Researcher: The target is the tRNA(fMet)-specific endonuclease VapC from Bacillota: MVMLDTNMILRYLLNDNEDMALEAEDIIKKGQVYVTIEIIAEVVYVLKGVYSVEREKIKECLLIFLKEVTAVEEEVLKLGIETYARHNLDFPDCILYAYNKIKGYEIKTFDKKLLKLLNQTS

The starting design is a nanobody: QVQLVESGGGMVQPGGSLRLSCAASGFPFIFFDMSWVRRAPGKGPEWVSTIEAFGDTPNYADSVKGRFTISRDNAKNTLYLQMNSLKPEDTALYYCAATNLLTGKEHWGQGTQVTVSS

Predicted starting complex, target first:
């Protein structure tokens, strides 16, 4: 069983180093590759902050990627990614929203944008 | 090495059909929007069709809607264009292009010639 770190994922998605991107692809194609919410959160932070990628494109890319790997808490992660594309919240707040909706956790926060989203009926 | 190699071009009579292929290598194909662009004699490039990486959503130029079908096989890293009801005005050099979903960086093939004449 294999876990990928943030840099390995970034090289695969950006394809900005041919040798590294192909090495990552070979590892993923062998199967049994796992990613965590913490690592995906770092990928999102770098794609947005360093590479200025739009939220919609980050969502699209990560949803494609998640078809190839096994994510810990996959339902939470997918909803967090979708929320990130639709709302101007930092990714960790999107994950808290997803835990509320998928796992039923009560979320305590001072963030008014997150509170507004948590209180919406749909 | 990033490579896009088109094939399947040729000569065909009006009303005929051709299927173009583009074999891709050297990059993770599934993260790229894939397109066909053509260049007719004496004209600049004309976008024909795109199939998006996300959702495999196809889009077509008005001049080819209903006659051409774009598709992709992600397991084989191959892009296709099924061209039916071909017309003389479809005569062109057809290029395969790949655009990175995240960065917008483009890669291009060398093209395959399609000639439609009586």
């Amino acid at each position: 069983m294999v876990m990928l770190d943030t840099n390995m994922i970034l090289r695969y998605l950006l394809n900005d180093n041919e040798d590294m991107a192909l090495e990552a692809e070979d590892i993923i194609k062998k199967g049994q590759v796992y990613v965590t919410i913490e690592i995906i959160a770092e990928v999102v932070y770098v794609l947005k902050g360093v590479y200025s990628v739009e939220r919609e494109k980050i969502k699209e890319c990560l949803l494609i990627f998640l078809k190839e790997v096994t994510a810990v808490e996959e339902e939470v992660l997918k909803l967090g990614i979708e929320t990130y594309a639709r709302h101007n919240l930092d990714f960790p707040d999107c994950i808290l929203y997803a835990y509320n909706k998928i796992k039923g956790y009560e979320i305590k926060t001072f963030d008014k944008k997150l509170l507004k989203l948590l209180n919406q009926t749909s | 090495q990033v490579q896009l190699v088109e094939s399947g071009g040729g000569m065909v009579q009006p009303g005929g059909s051709l299927r173009l292929s583009c074999a891709a290598s050297g990059f993770p194909f599934i993260f790229f929007d894939m397109s066909w662009v053509r260049r007719a004699p004496g004209k600049g490039p004309e976008w024909v069709s795109t199939i998006e990486a996300f959702g495999d959503t196809p889009n077509y130029a008005d001049s080819v809607k209903g006659r051409f079908t774009i598709s992709r096989d992600n397991a084989k890293n191959t892009l296709y264009l099924q061209m039916n009801s071909l017309k003389p005005e479809d005569t062109a050099l057809y290029y395969c292009a790949a655009t990175n979903l995240l960065t917008g960086k483009e890669h291009w093939g060398q093209g395959t010639q399609v000639t439609v004449s009586s």

How does it sit, numbering each chain sequentially rather than by an antibody scheme?

Modeller: Every structure and binding outcome here is computed, not measured. In CDR1, Phe31 nestles among target Tyr12, Leu13, Cys61, Ile64 and Phe65, with binder Pro28, Ile30 and Phe32 making contacts nearby. CDR2's Phe54 lies against a target helix. In CDR3, Asn100 hydrogen-bonds to the target backbone, while Leu101 and Leu102 add nonpolar contacts. The best design so far serves as the template for each mutant.

Researcher: Should Phe31 to Arg go into the affinity-maturation round?

Modeller: No; it is predicted to undermine binding severely. Arginine gains a salt bridge to target Glu68 and a hydrogen bond to Cys61's backbone, but loses packing against Leu13, Cys61 and Ile64. Binder Ile30 also loses its contacts. Charge seems a poor exchange for a ring in this hydrophobic patch.

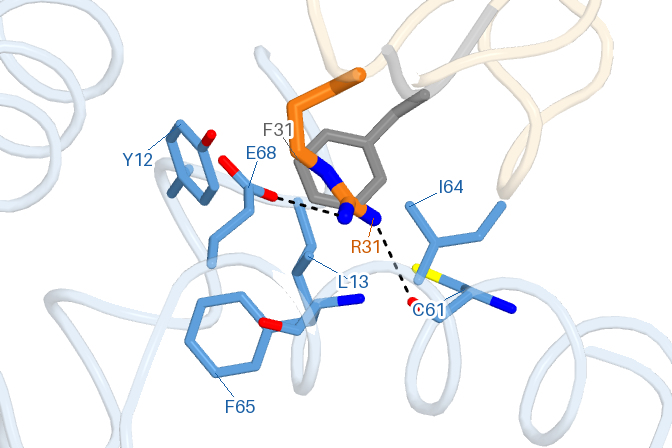
Phe31 to Arg, with the old side chain gray, the new one orange and target residues, including Cys61 and Glu68, blue. Here and below, any dashes link polar atoms that lie close in one sampled model; a bond that most other predictions lack is treated as absent in the text.

Researcher: How does Phe32 to Leu alter the way the binder recognises the target?

Modeller: Predicted recognition is essentially unchanged, so the template stays. Position 32 lets go of target Asn15, and CDR3 loses contacts with target Leu14. Binder Phe27 now meets that asparagine, which may partly compensate.

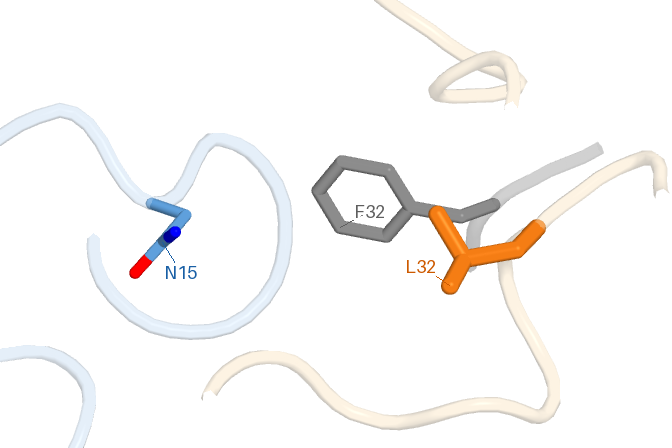
Phe32 to Leu, with target Asn15.

Researcher: Is the Phe54 to Gln mutant a stronger binder?

Modeller: No, it is predicted to be weaker. The ring spans target Glu60, Leu63 and Ile64, whereas glutamine retains only Ile64. A flexible, polar side chain probably covers this helix face less well.

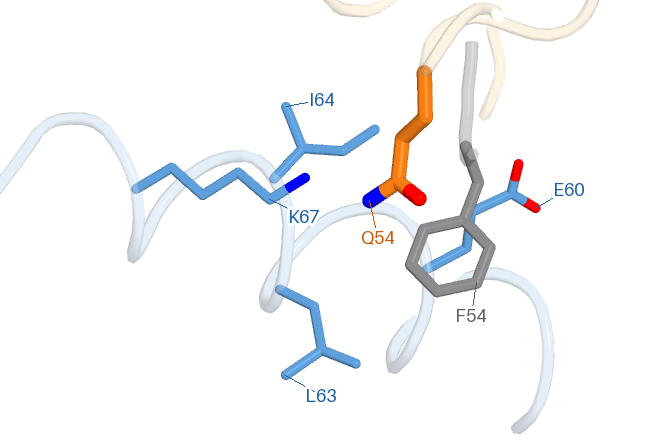
Phe54 to Gln, with target Glu60, Leu63, Ile64 and Lys67.

Researcher: Should Phe54 to Pro go forward?

Modeller: No; modelled binding falls. Again, only the contact with target Ile64 survives. Proline is nonpolar but compact, suggesting that this position needs reach as well as hydrophobicity.

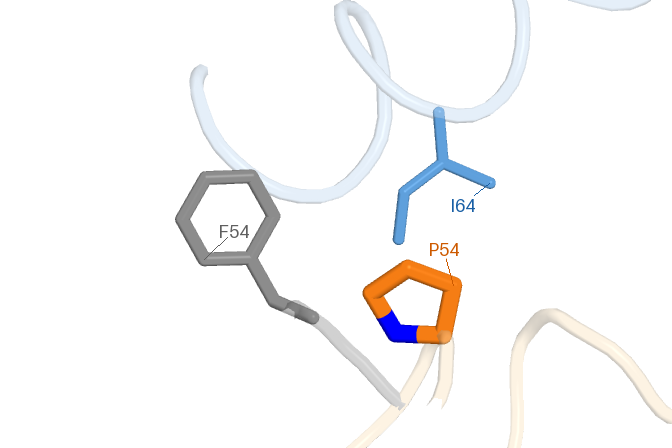
Phe54 to Pro beside target Ile64, with the old binder laid onto the new pose.

Researcher: What does Ile30 to Phe do to recognition?

Modeller: Predicted recognition worsens sharply. Isoleucine rests against target Ile64 and Glu68. The larger ring may not fit there, but the mutant cannot be placed reliably, so its contacts offer no explanation.

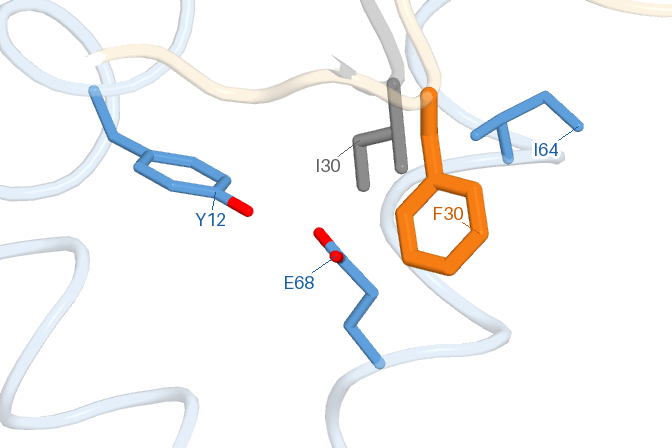
Ile30 to Phe, with target Tyr12, Ile64 and Glu68.

Researcher: Does Glu52 to Arg, in CDR2, make a stronger binder?

Modeller: Yes, stronger in the prediction, and it becomes the template. Glutamate has no lasting target contact, while arginine forms a salt bridge with target Glu60. It also approaches the positive target Lys57, but the new attraction apparently outweighs that repulsion.

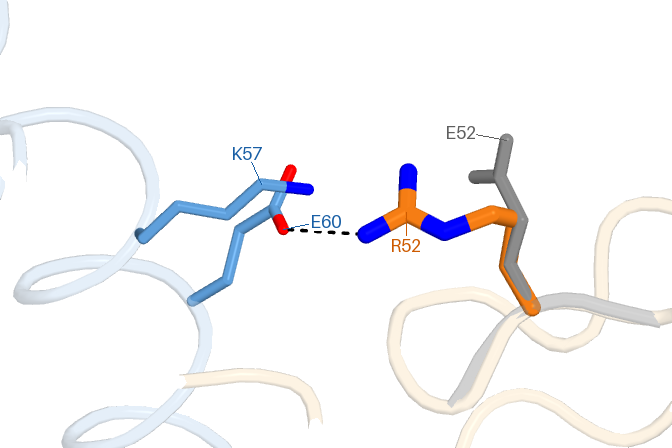
Glu52 to Arg, with target Lys57 and Glu60.

Researcher: Does Phe54 to Tyr belong in the maturation round?

Modeller: It is optional; predicted binding is about the same, and the template keeps phenylalanine. Tyrosine covers the same target residues, Glu60, Leu63 and Ile64. Set beside glutamine and proline, this suggests that the aromatic ring matters and the hydroxyl adds little.

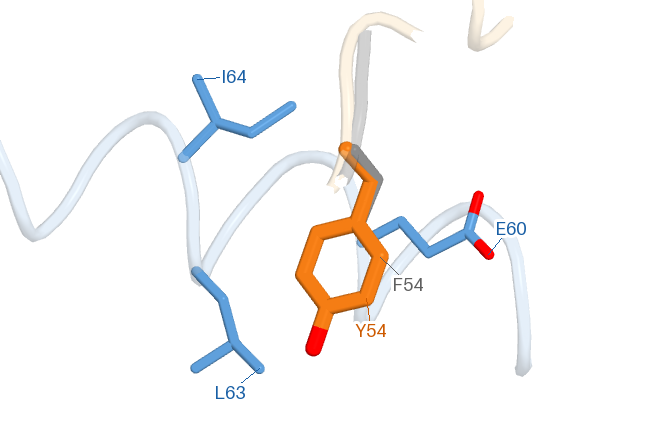
Phe54 to Tyr, with target Glu60, Leu63 and Ile64.

Researcher: How does Asn100 to His affect recognition?

Modeller: Modelled recognition improves, and His100 joins Arg52 in the template. Asparagine hydrogen-bonds to the backbone of target Leu14. Histidine bonds to the backbones of both Leu13 and Leu14 and also rests against Leu14. That fuller fit seems to outweigh binder Leu102 losing touch with target Leu47.

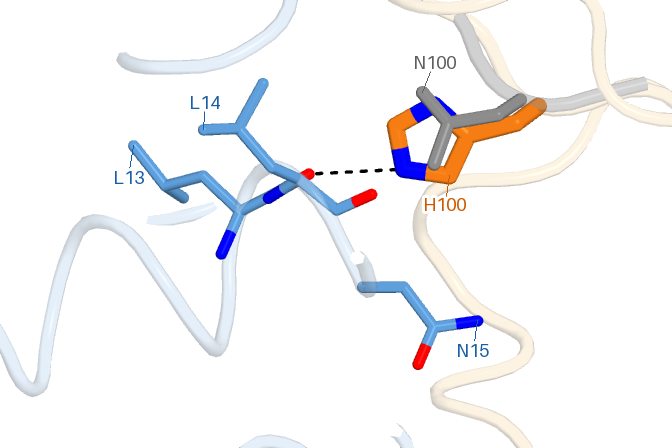
Asn100 to His, with target Leu13, Leu14 and Asn15.

Researcher: Is the His100 to Lys mutant a tighter binder?

Modeller: No, it is predicted to be far weaker. Lysine still touches target Leu14, but its hydrogen bonds go to the backbones of Leu14 and Asn15, leaving Leu13. A flexible, charged chain may suit this spot less well than a compact ring.

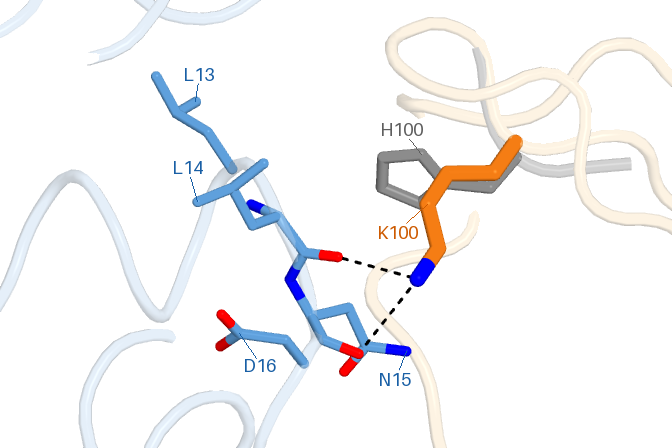
His100 to Lys, with target Leu13, Leu14, Asn15 and Asp16.

Researcher: Should Ile30 to Lys be carried forward?

Modeller: No; it is expected to weaken binding. Lysine keeps the contacts with target Ile64 and Glu68 and adds a salt bridge to Glu68, so the contacts alone don't explain the drop. Stripping water from the charges may cost more than pairing them returns.

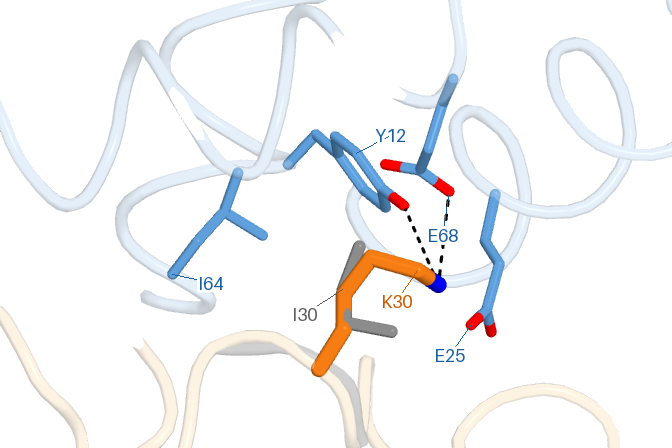
Ile30 to Lys, with target Tyr12, Glu25, Ile64 and Glu68.

Researcher: How does recognition respond to Leu101 to Gln?

Modeller: It worsens greatly in the prediction. Leucine lies against target Lys57, Glu60 and Cys61, while glutamine keeps only Cys61. Binder Leu102 also loses target Leu13, so the polar substitution may loosen this stretch of CDR3.

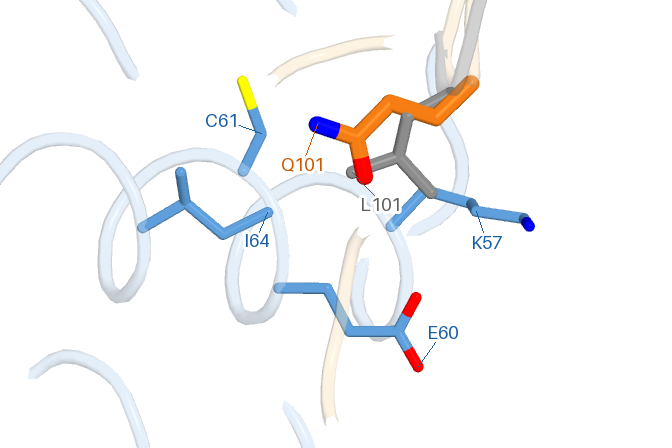
Leu101 to Gln, with target Lys57, Glu60, Cys61 and Ile64.

Researcher: Does the Phe31 to Tyr mutant bind more strongly?

Modeller: No, its computed binding is weaker. Tyrosine preserves the ring's contacts and adds hydrogen bonds to target Glu68 and the backbone of Phe65, while binder Pro28 loses target Ala21. Accommodating the hydroxyl may carry a cost that those bonds cannot repay.

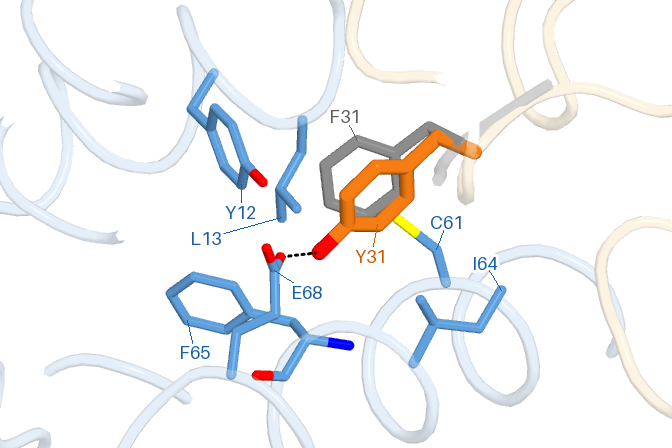
Phe31 to Tyr, with target residues including Phe65 and Glu68.

Researcher: Is Phe31 to His worth taking into maturation?

Modeller: No; it is predicted to undermine binding. Histidine hydrogen-bonds to target Glu68 but gives up Leu13 and Cys61, and binder Pro28 and Leu101 shed contacts too. The smaller, more polar ring probably fills the patch less well.

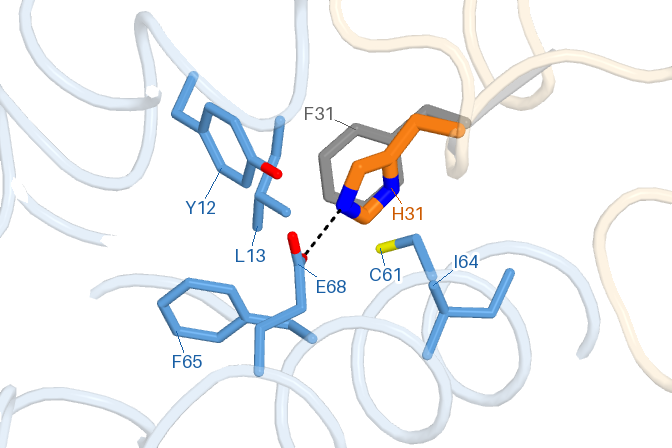
Phe31 to His, with target residues including Leu13, Cys61 and Glu68.

Researcher: How does Gly26 to Pro, in CDR1, change recognition?

Modeller: Predicted recognition stays about level, and glycine remains in the template. Either residue only grazes target Leu22. Binder Gln1 and Leu102 regain contacts with target Glu18 and Leu47, respectively, without evident benefit.

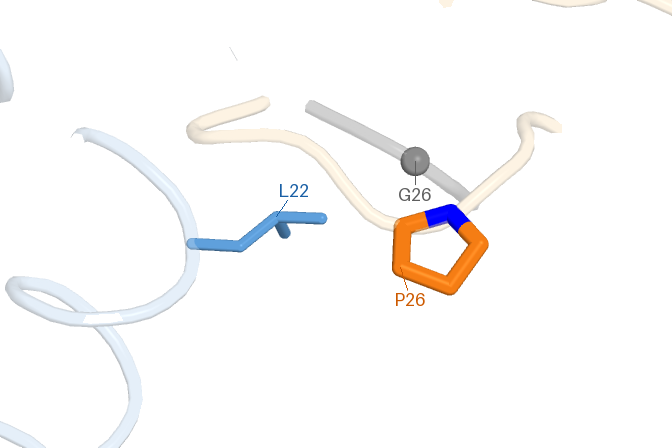
Gly26 to Pro, with target Leu22.

Researcher: Is the Phe31 to Gly mutant a stronger binder?

Modeller: No, it is modelled as much weaker. Without a side chain, position 31 has no stable hold on the target, and binder Leu101 loses target Lys57. The hydrophobic patch is presumably left unfilled.

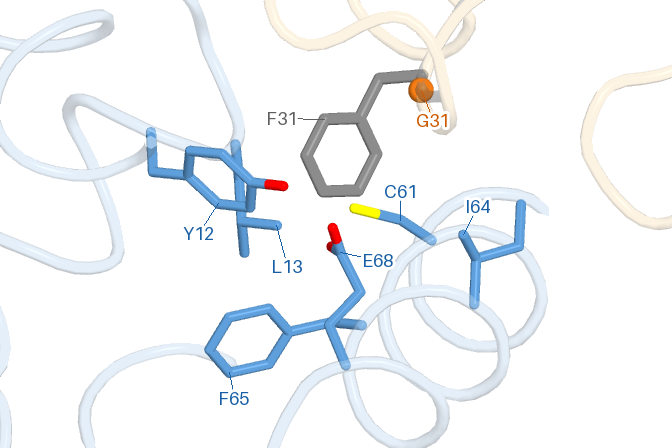
Phe31 to Gly, with target residues including Tyr12, Ile64 and Phe65.

Researcher: Should Pro28 to Val go into the round?

Modeller: Yes; it is predicted to boost binding and enters the template. Valine keeps target Tyr12, Asn15 and Ala21, reaches Glu25, and hydrogen-bonds through its own backbone to Asn15. Unlike proline, it has a backbone NH to donate, which may explain that bond. Binder Phe32 also regains contact with target Asn15.

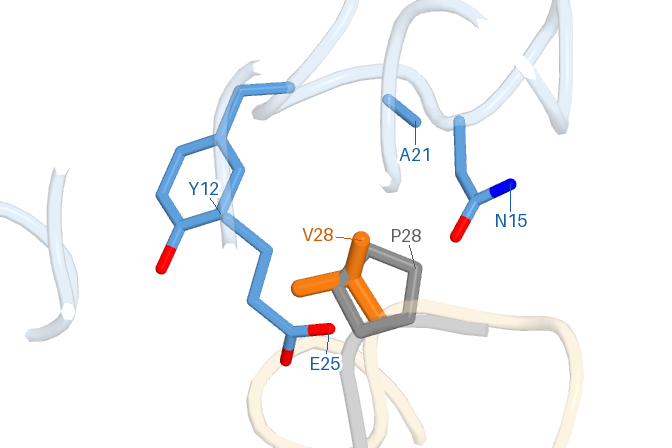
Pro28 to Val, with target Tyr12, Asn15, Ala21 and Glu25.

Researcher: On this template, how does Phe31 to His alter recognition?

Modeller: Predicted recognition worsens, this time severely. Histidine touches target Tyr12 and Leu13 and bonds to Tyr12's backbone, but abandons Cys61, Ile64 and Phe65. Binder Val28 also loses its packing against target Asn15. Histidine seems unable to bridge the two helical stretches as phenylalanine does.

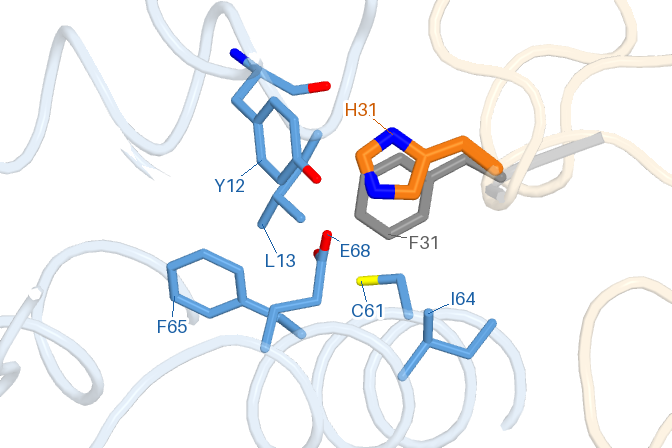
Phe31 to His, with target residues including Tyr12, Leu13 and Phe65.

Researcher: Does Phe29 to Arg give a stronger binder?

Modeller: No, a far weaker one by prediction. Neither residue makes a persistent target contact, so direct contacts don't account for it. Binder Val28 loses packing against target Asn15, hinting that the phenylalanine supports the shape of CDR1.

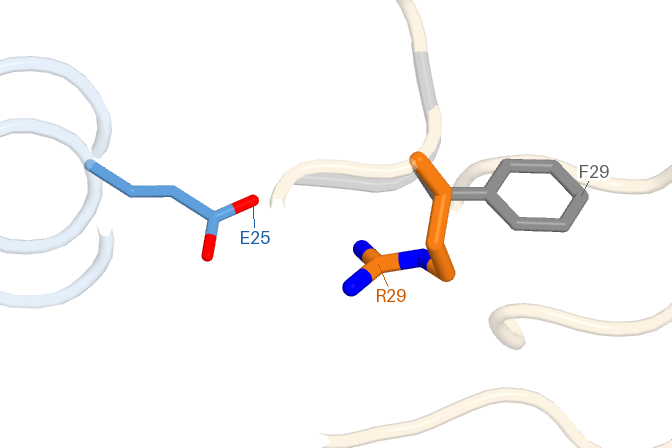
Phe29 to Arg, with target Glu25.

Researcher: Should Pro58 to Thr, in CDR2, be included?

Modeller: It is optional; modelled binding seems unaffected, and the template keeps proline. Neither residue engages the target steadily, which probably explains the tolerance.

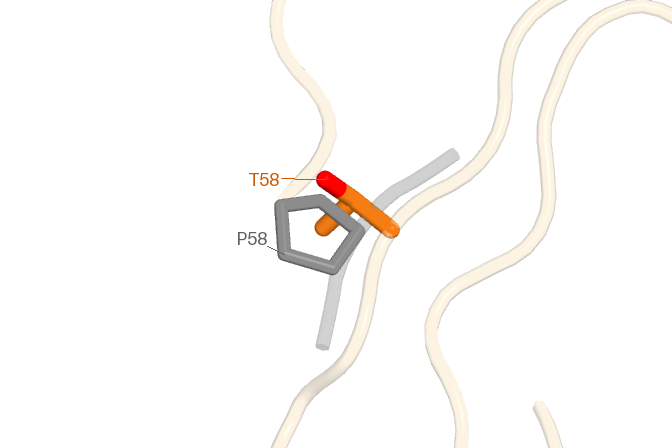
Pro58 to Thr, with no target residue close enough to be drawn.

Researcher: Which design is best overall?

Modeller: The one carrying Pro28 to Val, Glu52 to Arg and Asn100 to His: QVQLVESGGGMVQPGGSLRLSCAASGFVFIFFDMSWVRRAPGKGPEWVSTIRAFGDTPNYADSVKGRFTISRDNAKNTLYLQMNSLKPEDTALYYCAATHLLTGKEHWGQGTQVTVSS

It is predicted to bind far better than the starting design, and its interface is modelled with confidence.

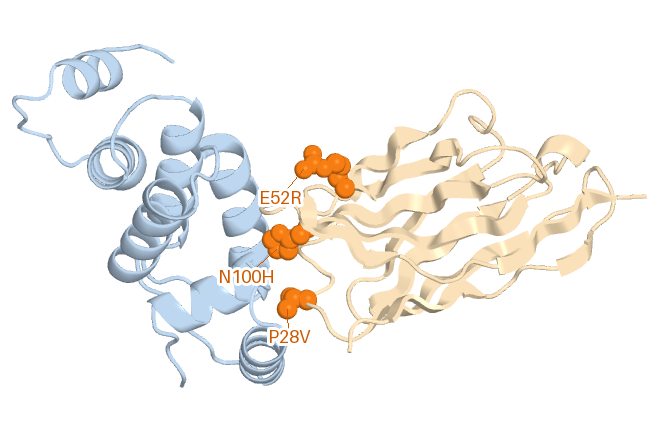
The final complex, with the target pale blue, the binder pale orange and side chains that differ from the start as orange spheres.

Researcher: What does this target want from a binder?

Modeller: The predictions favor a hydrophobic core to the interface. That means phenylalanine at binder position 31, bridging target Tyr12 and Leu13 to Cys61, Ile64 and Phe65. Around it, the binder does best with isoleucine at 30, phenylalanine or tyrosine at 54, and leucine at 101, beside the untested Leu102.

They also favor well-placed polar contacts: binder Arg52 pairing with target Glu60, binder His100 bonding to the backbone of target Leu13 and Leu14, and binder Val28 combining compact packing with a backbone bond to target Asn15. Binder positions 26, 32 and 58 tolerate the substitutions tried.

The predictions argue against shrinking the ring or adding polarity at 31, losing the aromatic ring at 54, phenylalanine at 30, lysine at 30 or 100, and glutamine at 101. They also favor keeping binder Phe29, although it makes no steady target contact. An extra hydrogen bond or salt bridge does not by itself improve predicted binding, particularly where a nonpolar side chain already fits.